Reading a nanobody interface through its mutations

The target is a DUF2442 domain-containing protein from Actinomycetes: MPLQHGAYVPNALLGRLVGFRLYSVEFVMDYVQLRFDGPTDDMPVLNCDVFPVVETPTSLIAPGQVGYADALRAFIPGHVVATVEETGRGLRIEFDEGAICLHPKVDEVLGPEIALLSGFRDGRCMCWRPGEESFEDLV

The starting binder is a nanobody of 117 residues: EVQLVESGGGLVQPGRSLTLSCAASGFSITDYLTGWYRQAPGKQRELVAAISSTAISYADSVKGRFTISRDNAKNSIYLQMNSLRPEDTALYYCAALDITGDYLDYWGQGTQVTVSS

Backbone model:
């Protein structure tokens, strides 16, 4: 696990996704990877150790519902227009018409991690865990 | 022809302000995530600020000091840069990133901002 130093600043790393394009969604056993490319040489990857919820203009689509994979696919090749990271909301990646939202219930977190963001060339990464940082509400 | 033309760069002292402008022609900025990126010598290009019809975003390093806006009637994007620091020295590019996925992204040629005593 990457060692974090200094003061935690919500959305500091997640916010760097703004302007990047979602170009790949990969279902890997019990987690999903979101891969980005875009305006810099960075190749960010968000590993979601708990499946995110998809917000569309008309509905919320949870993992296991019919159309879930299609809902994620619909964001490709959309650019991220905003991100939100805060306690009570978790991680939110916003596109023009919808969002990918990662705020699991306590019983949906089966391991030590919720998400890992990596792939920036400066080596910065962030790992989110239940009970910490923007997931303090998952105790 | 699609163009993004930046202006307003220059040499300023620390603590002063500048306003960058970017005029878009050949397309409507309404359907784009538009904004400003900067690149200092030897460093990677980084996001400064972005604005779409639904959202405004800033890099942490500029929050509270920079303000992005756009004027759809003039098809233009602006960056107000206050409390400038030497670390803000960079070539500033205007960008329009296609949020629909159907078109190309567009970039300006850049305008230089130099913050120095």
């Amino acid at each position: 696990m990457p060692l974090q130093h200094g003061a935690y600043v919500p959305n500091a790393l997640l916010g760097r996704l703004v302007g990047f394009r979602l170009y790949s969604v990969e279902f890997v056993m019990d987690y999903v990877q979101l891969r980005f490319d875009g305006p810099t040489d960075d190749m960010p990857v968000l590993n979601c150790d708990v499946f995110p919820v998809v917000e569309t203009p008309t509905s919320l689509i949870a993992p296991g519902q019919v159309g879930y994979a299609d809902a994620l696919r619909a964001f490709i090749p959309g650019h991220v227009v905003a991100t939100v990271e805060e306690t009570g909301r978790g991680l939110r990646i916003e596109f023009d018409e919808g969002a990918i939202c990662l705020h699991p219930k306590v019983d949906e977190v089966l391991g030590p991690e919720i998400a890992l963001l990596s792939g920036f060339r400066d080596g910065r990464c962030m790992c989110w865990r239940p009970g910490e940082e923007s997931f303090e509400d998952l105790v | 022809e699609v163009q993004l033309v930046e202006s307003g760069g220059g040499l300023v002292q620390p603590g002063r302000s500048l306003t960058l402008s970017c005029a878009a022609s050949g397309f409507s900025i309404t359907d784009y995530l538009t904004g400003w990126y900067r690149q200092a010598p030897g460093k990677q290009r980084e996001l400064v600020a972005a604005i779409s019809s639904t959202a405004i975003s800033y890099a942490d390093s500029v929050k509270g000091r920079f303000t992005i806006s756009r004027d759809n009637a003039k098809n233009s994007i602006y960056l107000q840069m206050n409390s400038l620091r030497p670390e803000d020295t960079a070539l500033y590019y205007c960008a329009a990133l296609d949020i629909t996925g159907d078109y190309l992204d567009y970039w300006g040629q850049g305008t230089q901002v130099t913050v120095s005593s």

Numbering runs sequentially along each chain and follows no antibody scheme. Every structure and every effect on binding here is computed rather than measured.

The site includes the target's strand residues Gly19, His79 and Val81 and its loop residues Val18, Pro39 and Asp96. The nanobody meets them with its framework and its three binding loops, CDR1, CDR2 and CDR3. All mutations are in the binder, and each variant is built from and compared with the best design so far, called the reference.

Is a variant with Asp98 to Trp, Ile99 to Leu and Tyr103 to Gly, all in CDR3, affinity-enhancing, affinity-reducing or neutral?

Prediction: Affinity-reducing. In the reference, Asp98 makes a backbone hydrogen bond to target His79, Ile99 rests against target Asp96, and Tyr103 has no steady partner. The variant cannot be placed reliably on the target. Tryptophan may be too bulky here, but the three mutations cannot be separated.

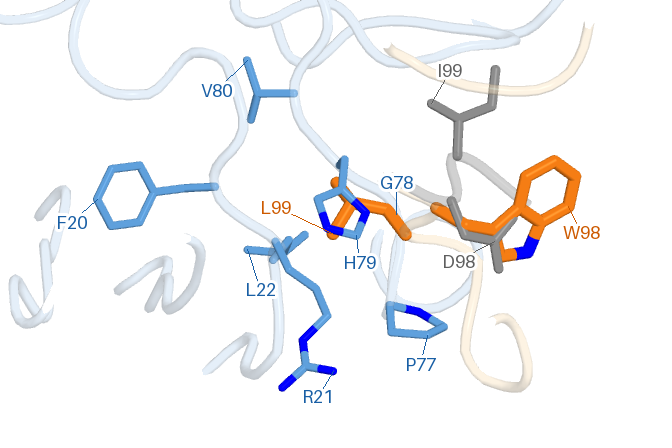
Asp98 to Trp and Ile99 to Leu, overlaid on the reference pose near target Pro77, Gly78 and His79, with old side chains gray, new ones orange and target residues blue. Each close-up shows one of several predicted models, with close polar atoms joined by dashes; the discussion ignores those that don't recur across predictions.

Assume Asp98 to His and Ile99 to Leu are introduced. Is binding predicted to drop?

Prediction: No, it rises sharply, and this variant becomes the reference. His98 keeps the backbone hydrogen bond to target His79. Leu99 still lies against target Asp96 and adds a backbone-to-backbone hydrogen bond with target His79. Since that bond uses no side-chain atoms, the new pair probably helps by changing how the loop sits.

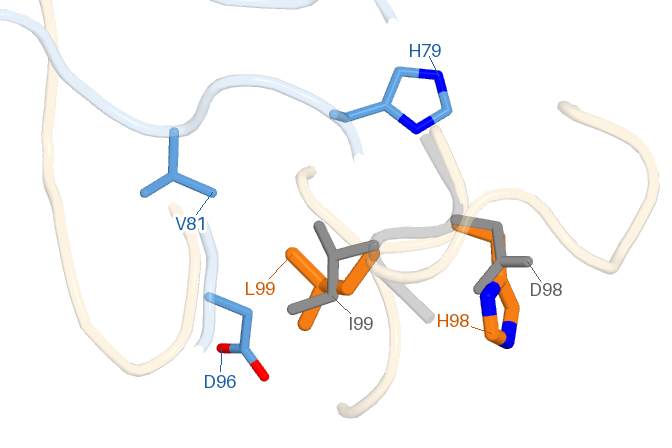
Asp98 to His and Ile99 to Leu, with target His79, Val81 and Asp96.

Do Leu33 to Val in CDR1 and Ser57 to Phe in CDR2 cost us anything in binding?

Prediction: Yes, a great deal. Leu33 leans on target Val81, while Ser57 touches target Val18 and hydrogen-bonds to the backbone of target Val81. No dependable complex emerges after the change. Valine has a shorter reach and phenylalanine replaces a small hydroxyl with a large ring, so either could spoil the fit.

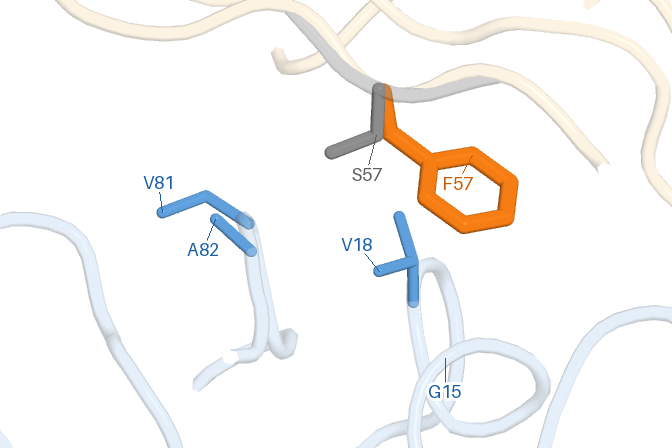
Ser57 to Phe, overlaid on the reference pose near target Val18 and Val81.

With Ala55 to Val in CDR2 and Asp102 to Arg in CDR3, is the nanobody a weaker or stronger partner?

Prediction: Stronger, it appears, and both mutations carry forward. Ala55 meets target Val81, whereas Val55 also reaches target Ala82. Asp102 grazes target Pro77, and Arg102 has no lasting contact. Elsewhere, binder Asp105 gains a hydrogen bond to target His79. The benefit could come from the added nonpolar contact or from an indirect effect on CDR3.

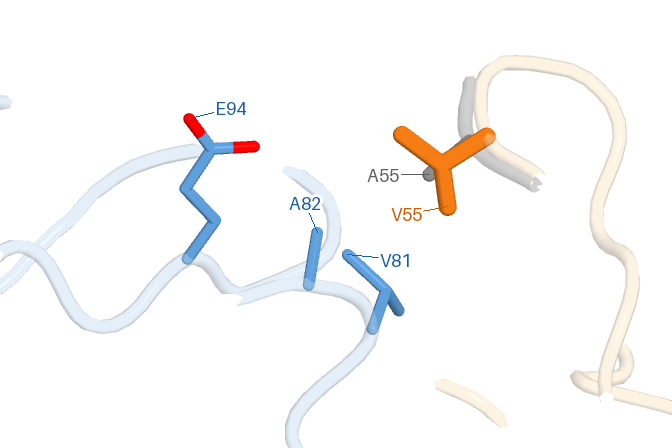
Ala55 to Val, with target Val81, Ala82 and Glu94.

Relative to the reference, do Gly101 to His and Asp105 to Trp in CDR3 give a tighter or a looser binder?

Prediction: Much looser, with no trustworthy binding pose. In the reference, Gly101 brushes target Pro77 and Gly78, and Asp105 hydrogen-bonds to target His79. Tryptophan cannot accept a hydrogen bond as a carboxylate does, and histidine may restrict a loop shape that glycine permits.

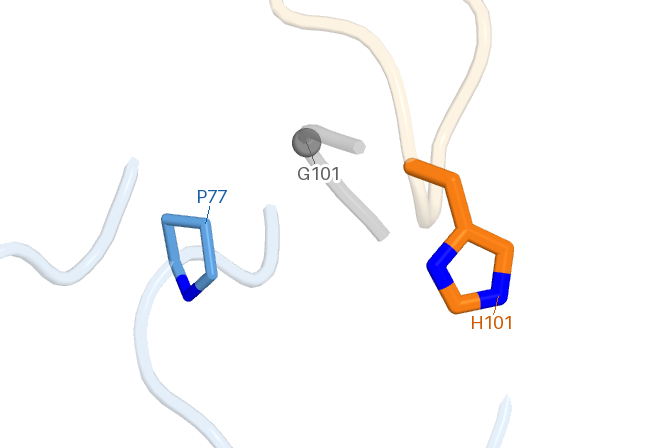
Gly101 to His, with target Pro77.

How would you classify Ser57 to Val, Leu99 to Asn and Asp105 to Ser together: affinity-enhancing, affinity-reducing or neutral?

Prediction: Strongly affinity-reducing. The reference has Ser57 against target Val18, Leu99 against target Asp96, and both Leu99 and Asp105 bonded to target His79. The variant finds no convincing placement, perhaps because it disturbs the CDR2 and CDR3 contacts at once.

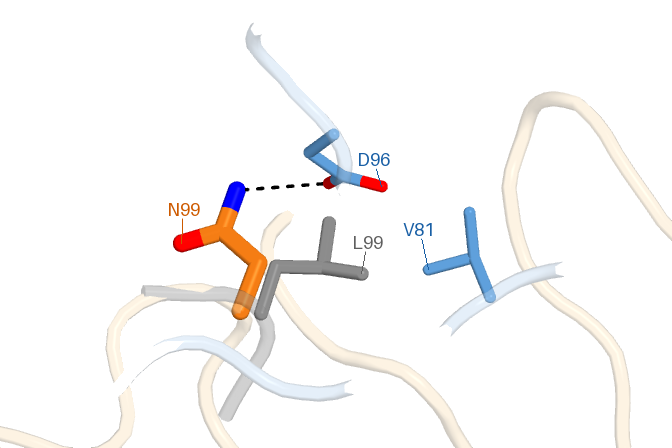
Leu99 to Asn, with target Val81 and Asp96.

Suppose we introduce Leu33 to Ser and Gly101 to Trp. Is binding expected to drop?

Prediction: Yes, steeply. In this reference, Leu33 lightly touches target Val18, Gly19, Val80 and Val81, and Gly101 skims target Pro77 and Gly78. The variant's position is too uncertain to read contacts from. Serine may cover the nonpolar patch poorly, and tryptophan may crowd the target's loop.

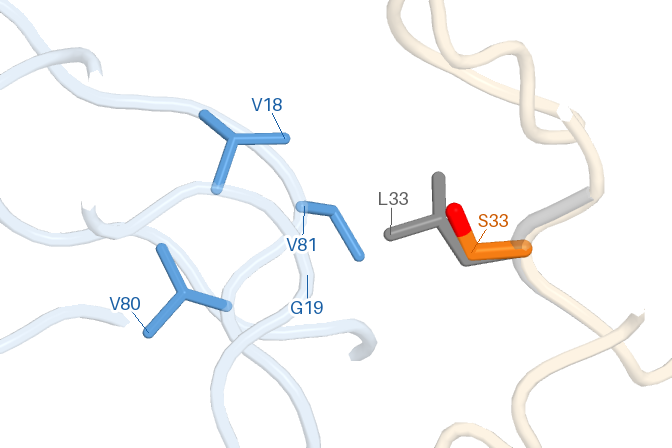
Leu33 to Ser, overlaid on the reference pose near target Val18, Gly19, Val80 and Val81.

Is there a binding cost to Ser52 to Thr and Val55 to Ala in CDR2, with Thr100 to Ser in CDR3?

Prediction: No cost; binding roughly holds, and the reference stays. Thr52 settles against target Val81, where Ser52 has no steady contact, while Ala55 loosens the contact with target Val81 and Ala82. Either residue at 100 only skims target Pro77 and Gly78. A gain may offset a loss, or each change may matter little.

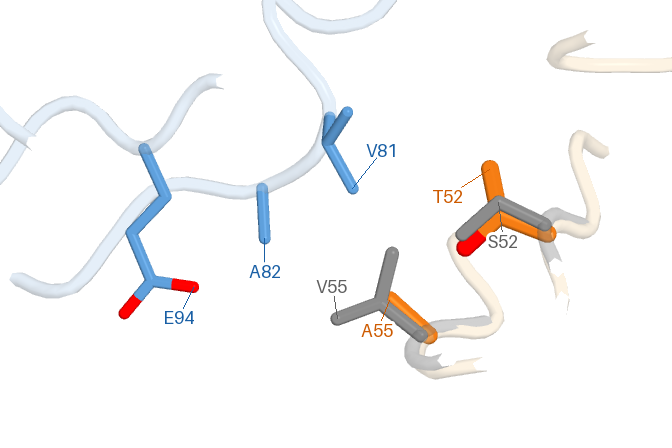
Ser52 to Thr and Val55 to Ala, with target Val81, Ala82 and Glu94.

Do Val55 to Ala, Ser57 to Ala and His98 to Asp make a weaker or stronger partner?

Prediction: Weaker, it appears. Ala55 draws back from target Val81 and Ala82, though Ala57 still meets target Val18. Asp98 keeps the backbone bond to target His79, but binder Asp105 loses its own bond to that histidine. Perhaps another negative charge in CDR3 unsettles Asp105, although the CDR2 mutations may contribute.

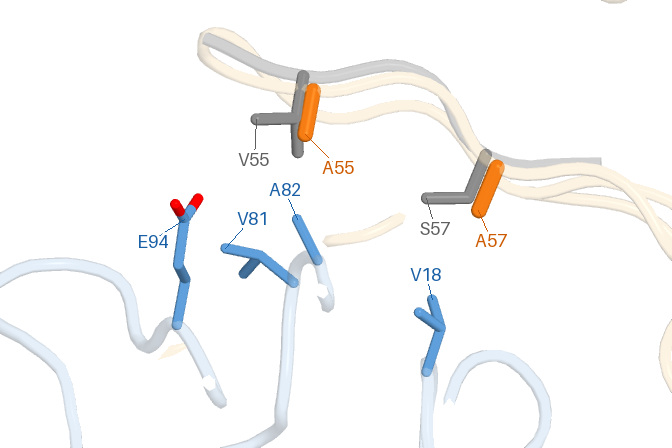
Val55 to Ala and Ser57 to Ala, with target Val18, Val81 and Ala82.

Against the reference, is a variant with Ser57 to Val, Leu97 to Lys and Thr100 to Ser tighter or looser?

Prediction: Far looser, with no reliable complex. Leu97 in CDR3 normally nestles against target Gly19 and His79, where a lysine's charge may be costly to bury. Valine also adds a branch where Ser57 meets target Val18. Thr100 to Ser, at the edge of the site and tolerated earlier, is the least likely cause.

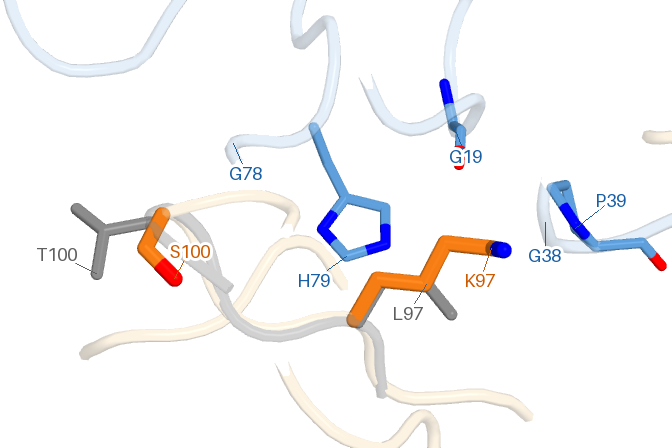
Leu97 to Lys and Thr100 to Ser, overlaid on the reference pose near target Gly19, Gly78 and His79.

Is Leu97 to Phe with Leu99 to Asn affinity-enhancing, affinity-reducing or neutral?

Prediction: Severely affinity-reducing. Both leucines engage target His79, with Leu97 also covering target Gly19 and Leu99 target Asp96. Without them, no credible pose is found. Phenylalanine is nonpolar but broader, and asparagine is similar in size but polar, so shape, polarity or both may be responsible.

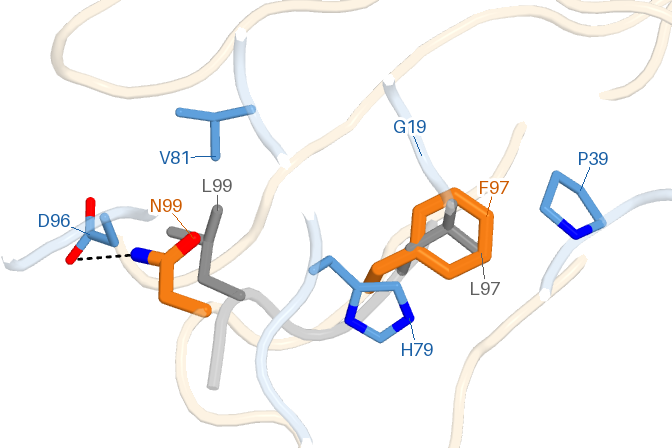
Leu97 to Phe and Leu99 to Asn, with target Gly19, His79 and Asp96.

Assume Ala50 to Ile and Ser57 to Val are made in CDR2. Is binding predicted to fall?

Prediction: Yes, by a wide margin. Ala50 just reaches target Val18 and Ser57 sits against it, but the variant has no well-defined placement. Extra hydrophobic bulk helps only where there is room, and these branched side chains may crowd the same target valine.

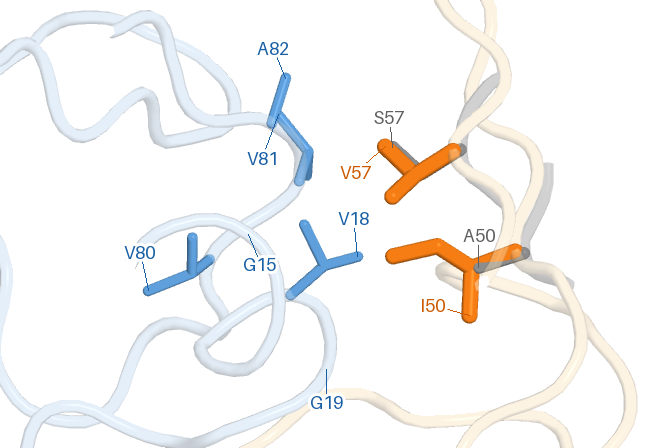
Ala50 to Ile and Ser57 to Val, overlaid on the reference pose near target Val18 and Val81.

Do Leu99 to Ser and Thr100 to Ser cost us any binding?

Prediction: Yes, much is lost, and the pose becomes uncertain. Thr100 hardly touches the target and serine there has been tolerated, so suspicion falls on position 99. Serine has the backbone atoms to bond with target His79, but leucine's bulk against target Asp96 may be what holds them in place.

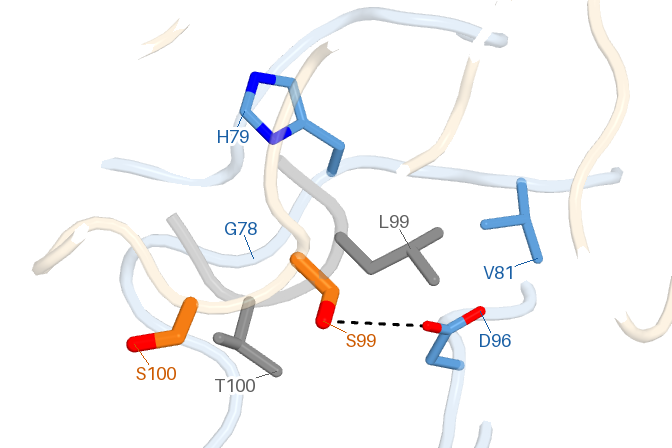
Leu99 to Ser and Thr100 to Ser, with target Gly78, His79 and Asp96.

Is a variant with Val55 to Ala, Tyr103 to Gly and Leu104 to Asp a weaker or stronger partner?

Prediction: Stronger, it appears, and it becomes the reference. Ala55 keeps contact with target Val81 but gives up target Ala82. CDR3 positions 103 and 104 have no steady target contact before or after, so the contacts do not explain the gain. Valine at 55 is evidently dispensable in this setting.

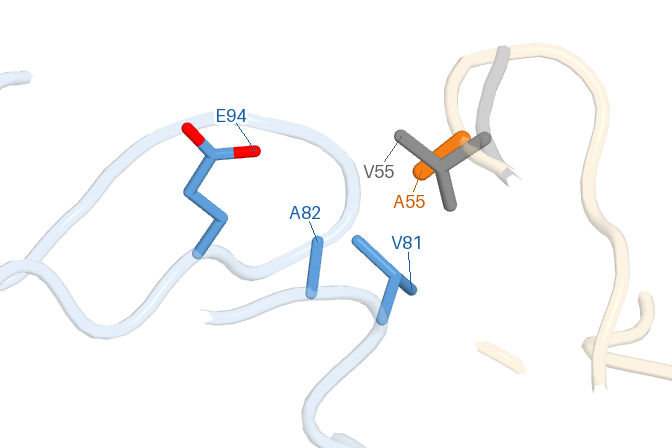
Val55 to Ala, with target Val81, Ala82 and Glu94.

Relative to this reference, do Ser57 to Tyr and Asp105 to Tyr make binding tighter or looser?

Prediction: Much looser. Tyr57 keeps target Val18 and adds target Gly15. Tyr105 trades the bond with target His79 for one to the backbone of target Gly19, and lies against target Pro39. Meanwhile Leu33 loses target Val81, Leu97 loses target Gly19, and His98 loses its bond to target His79. The large rings seem to make their contacts by displacing the central ones.

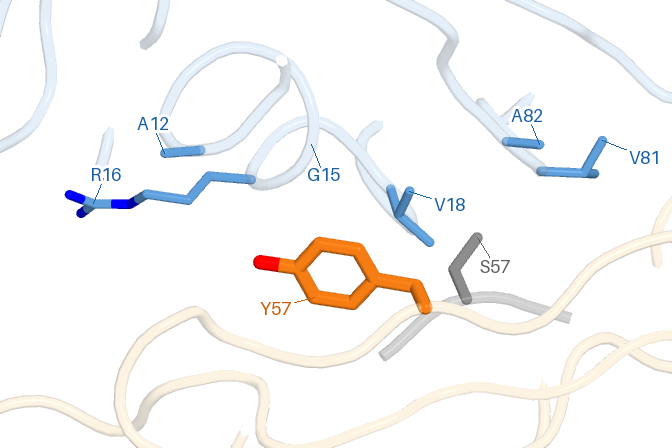
Ser57 to Tyr, with target Gly15, Val18 and Val81.

Would you class Leu33 to Tyr with Ser52 to Asn as affinity-enhancing, affinity-reducing or neutral?

Prediction: Heavily affinity-reducing. Leu33 presses on target Val81 and Ser52 grazes it, whereas the variant cannot be positioned with confidence. Both replacements are larger and carry polar groups, which may fit poorly around that valine.

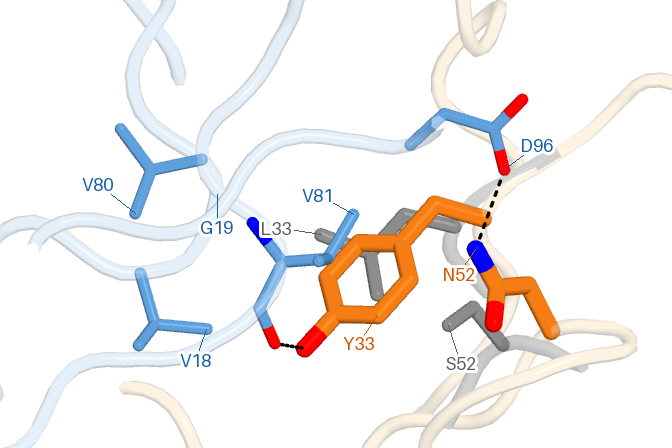
Leu33 to Tyr and Ser52 to Asn, overlaid on the reference pose near target Val18, Val81 and Asp96.

Suppose Ser53 to Arg in CDR2 joins His98 to Asn and Thr100 to Leu. Is binding expected to drop?

Prediction: Yes, it drops. Ser53 has no steady partner, while Arg53 forms a salt bridge with target Asp96. Asn98 retains the backbone bond to target His79, and Leu100 brushes target Pro77 but no longer Gly78. The binder's framework Arg45 loses its hydrogen bond to the backbone of target Pro39. A salt bridge competes with water and may repay too little to cover the other changes.

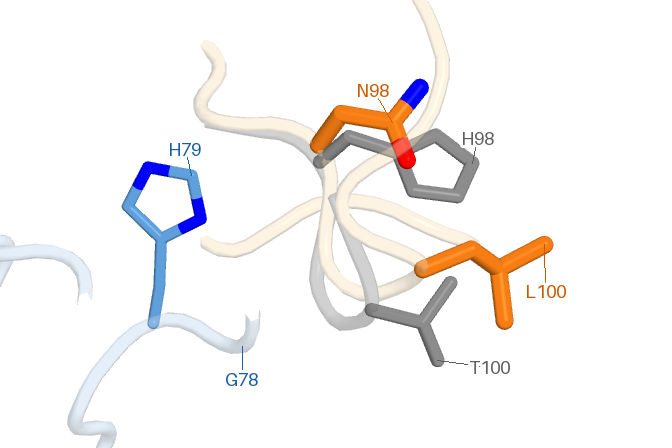
His98 to Asn and Thr100 to Leu, with target Gly78 and His79.

Do Leu99 to Ile and Gly101 to Arg cost us anything in binding?

Prediction: Yes, the loss is large. Ile99 touches target Val81 and Asp96 but lacks leucine's backbone bond with target His79, and binder Leu33 loses target Val81. Where glycine only skims the surface, Arg101 lies against target Pro77 and bonds to the backbones of target Ala74 and Ile76, but it also nears the positive target Arg73. Repulsion and the lost contacts plausibly outweigh the additions.

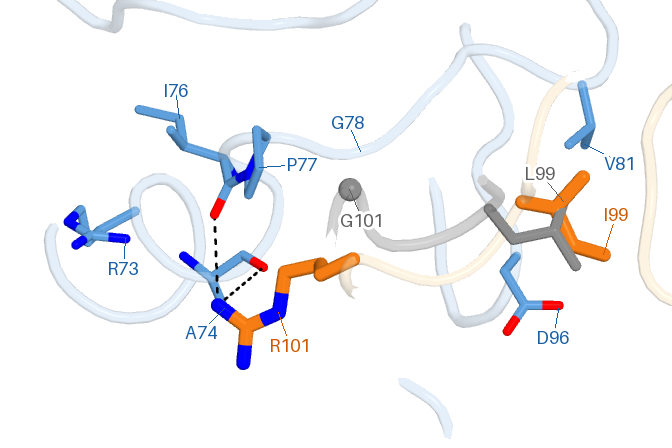
Leu99 to Ile and Gly101 to Arg, with target Arg73, Pro77, Val81 and Asp96.

The best design overall differs from the start by Asp98 to His, Ile99 to Leu, Asp102 to Arg, Tyr103 to Gly and Leu104 to Asp, with position 55 back at alanine. Its interface is confidently modelled, and it is predicted to bind far better than the start.

Its sequence is: EVQLVESGGGLVQPGRSLTLSCAASGFSITDYLTGWYRQAPGKQRELVAAISSTAISYADSVKGRFTISRDNAKNSIYLQMNSLRPEDTALYYCAALHLTGRGDDYWGQGTQVTVSS

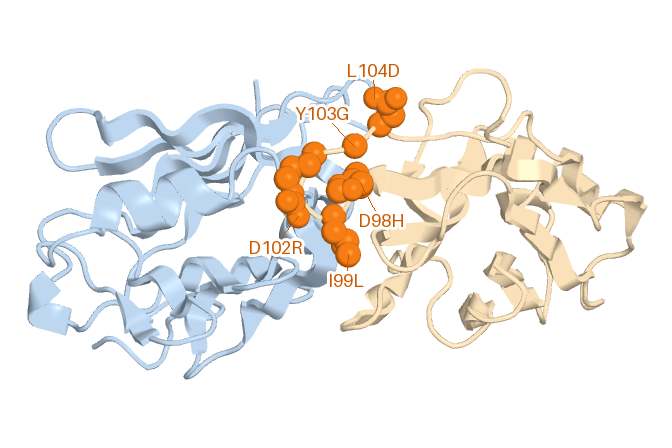
The whole final complex, with the target pale blue, the binder pale orange and side chains that differ from the start as orange spheres.

What, then, does this target want from a binder? Because the mutations come in groups, preferences at single positions are inferences. The predictions favor a CDR3 gathered around target His79, with Leu97 lying against it, His98 and Leu99 making backbone hydrogen bonds, and Asp105 supplying a compact polar partner. Leucine appears to suit position 99 better than its isomer isoleucine or a polar residue.

Around target Val18 and Val81, they favor leucine at binder position 33 and small residues at 50 and 57, while 55 accepts alanine or valine. The binder's framework completes the interface, with Tyr37, Arg45 and Trp107 at target Pro39, Leu47 at target Val18 and Asp60 at target Ala12. Binder Arg102, Gly103 and Asp104 accompany predicted gains without steady contacts of their own.

The predictions disfavor branched or aromatic residues at binder position 57, a charge or ring at 97, aromatics at 105 and large replacements for Gly101. Above all, they disfavor new contacts at the rim that come at the expense of those around target His79 and Val81.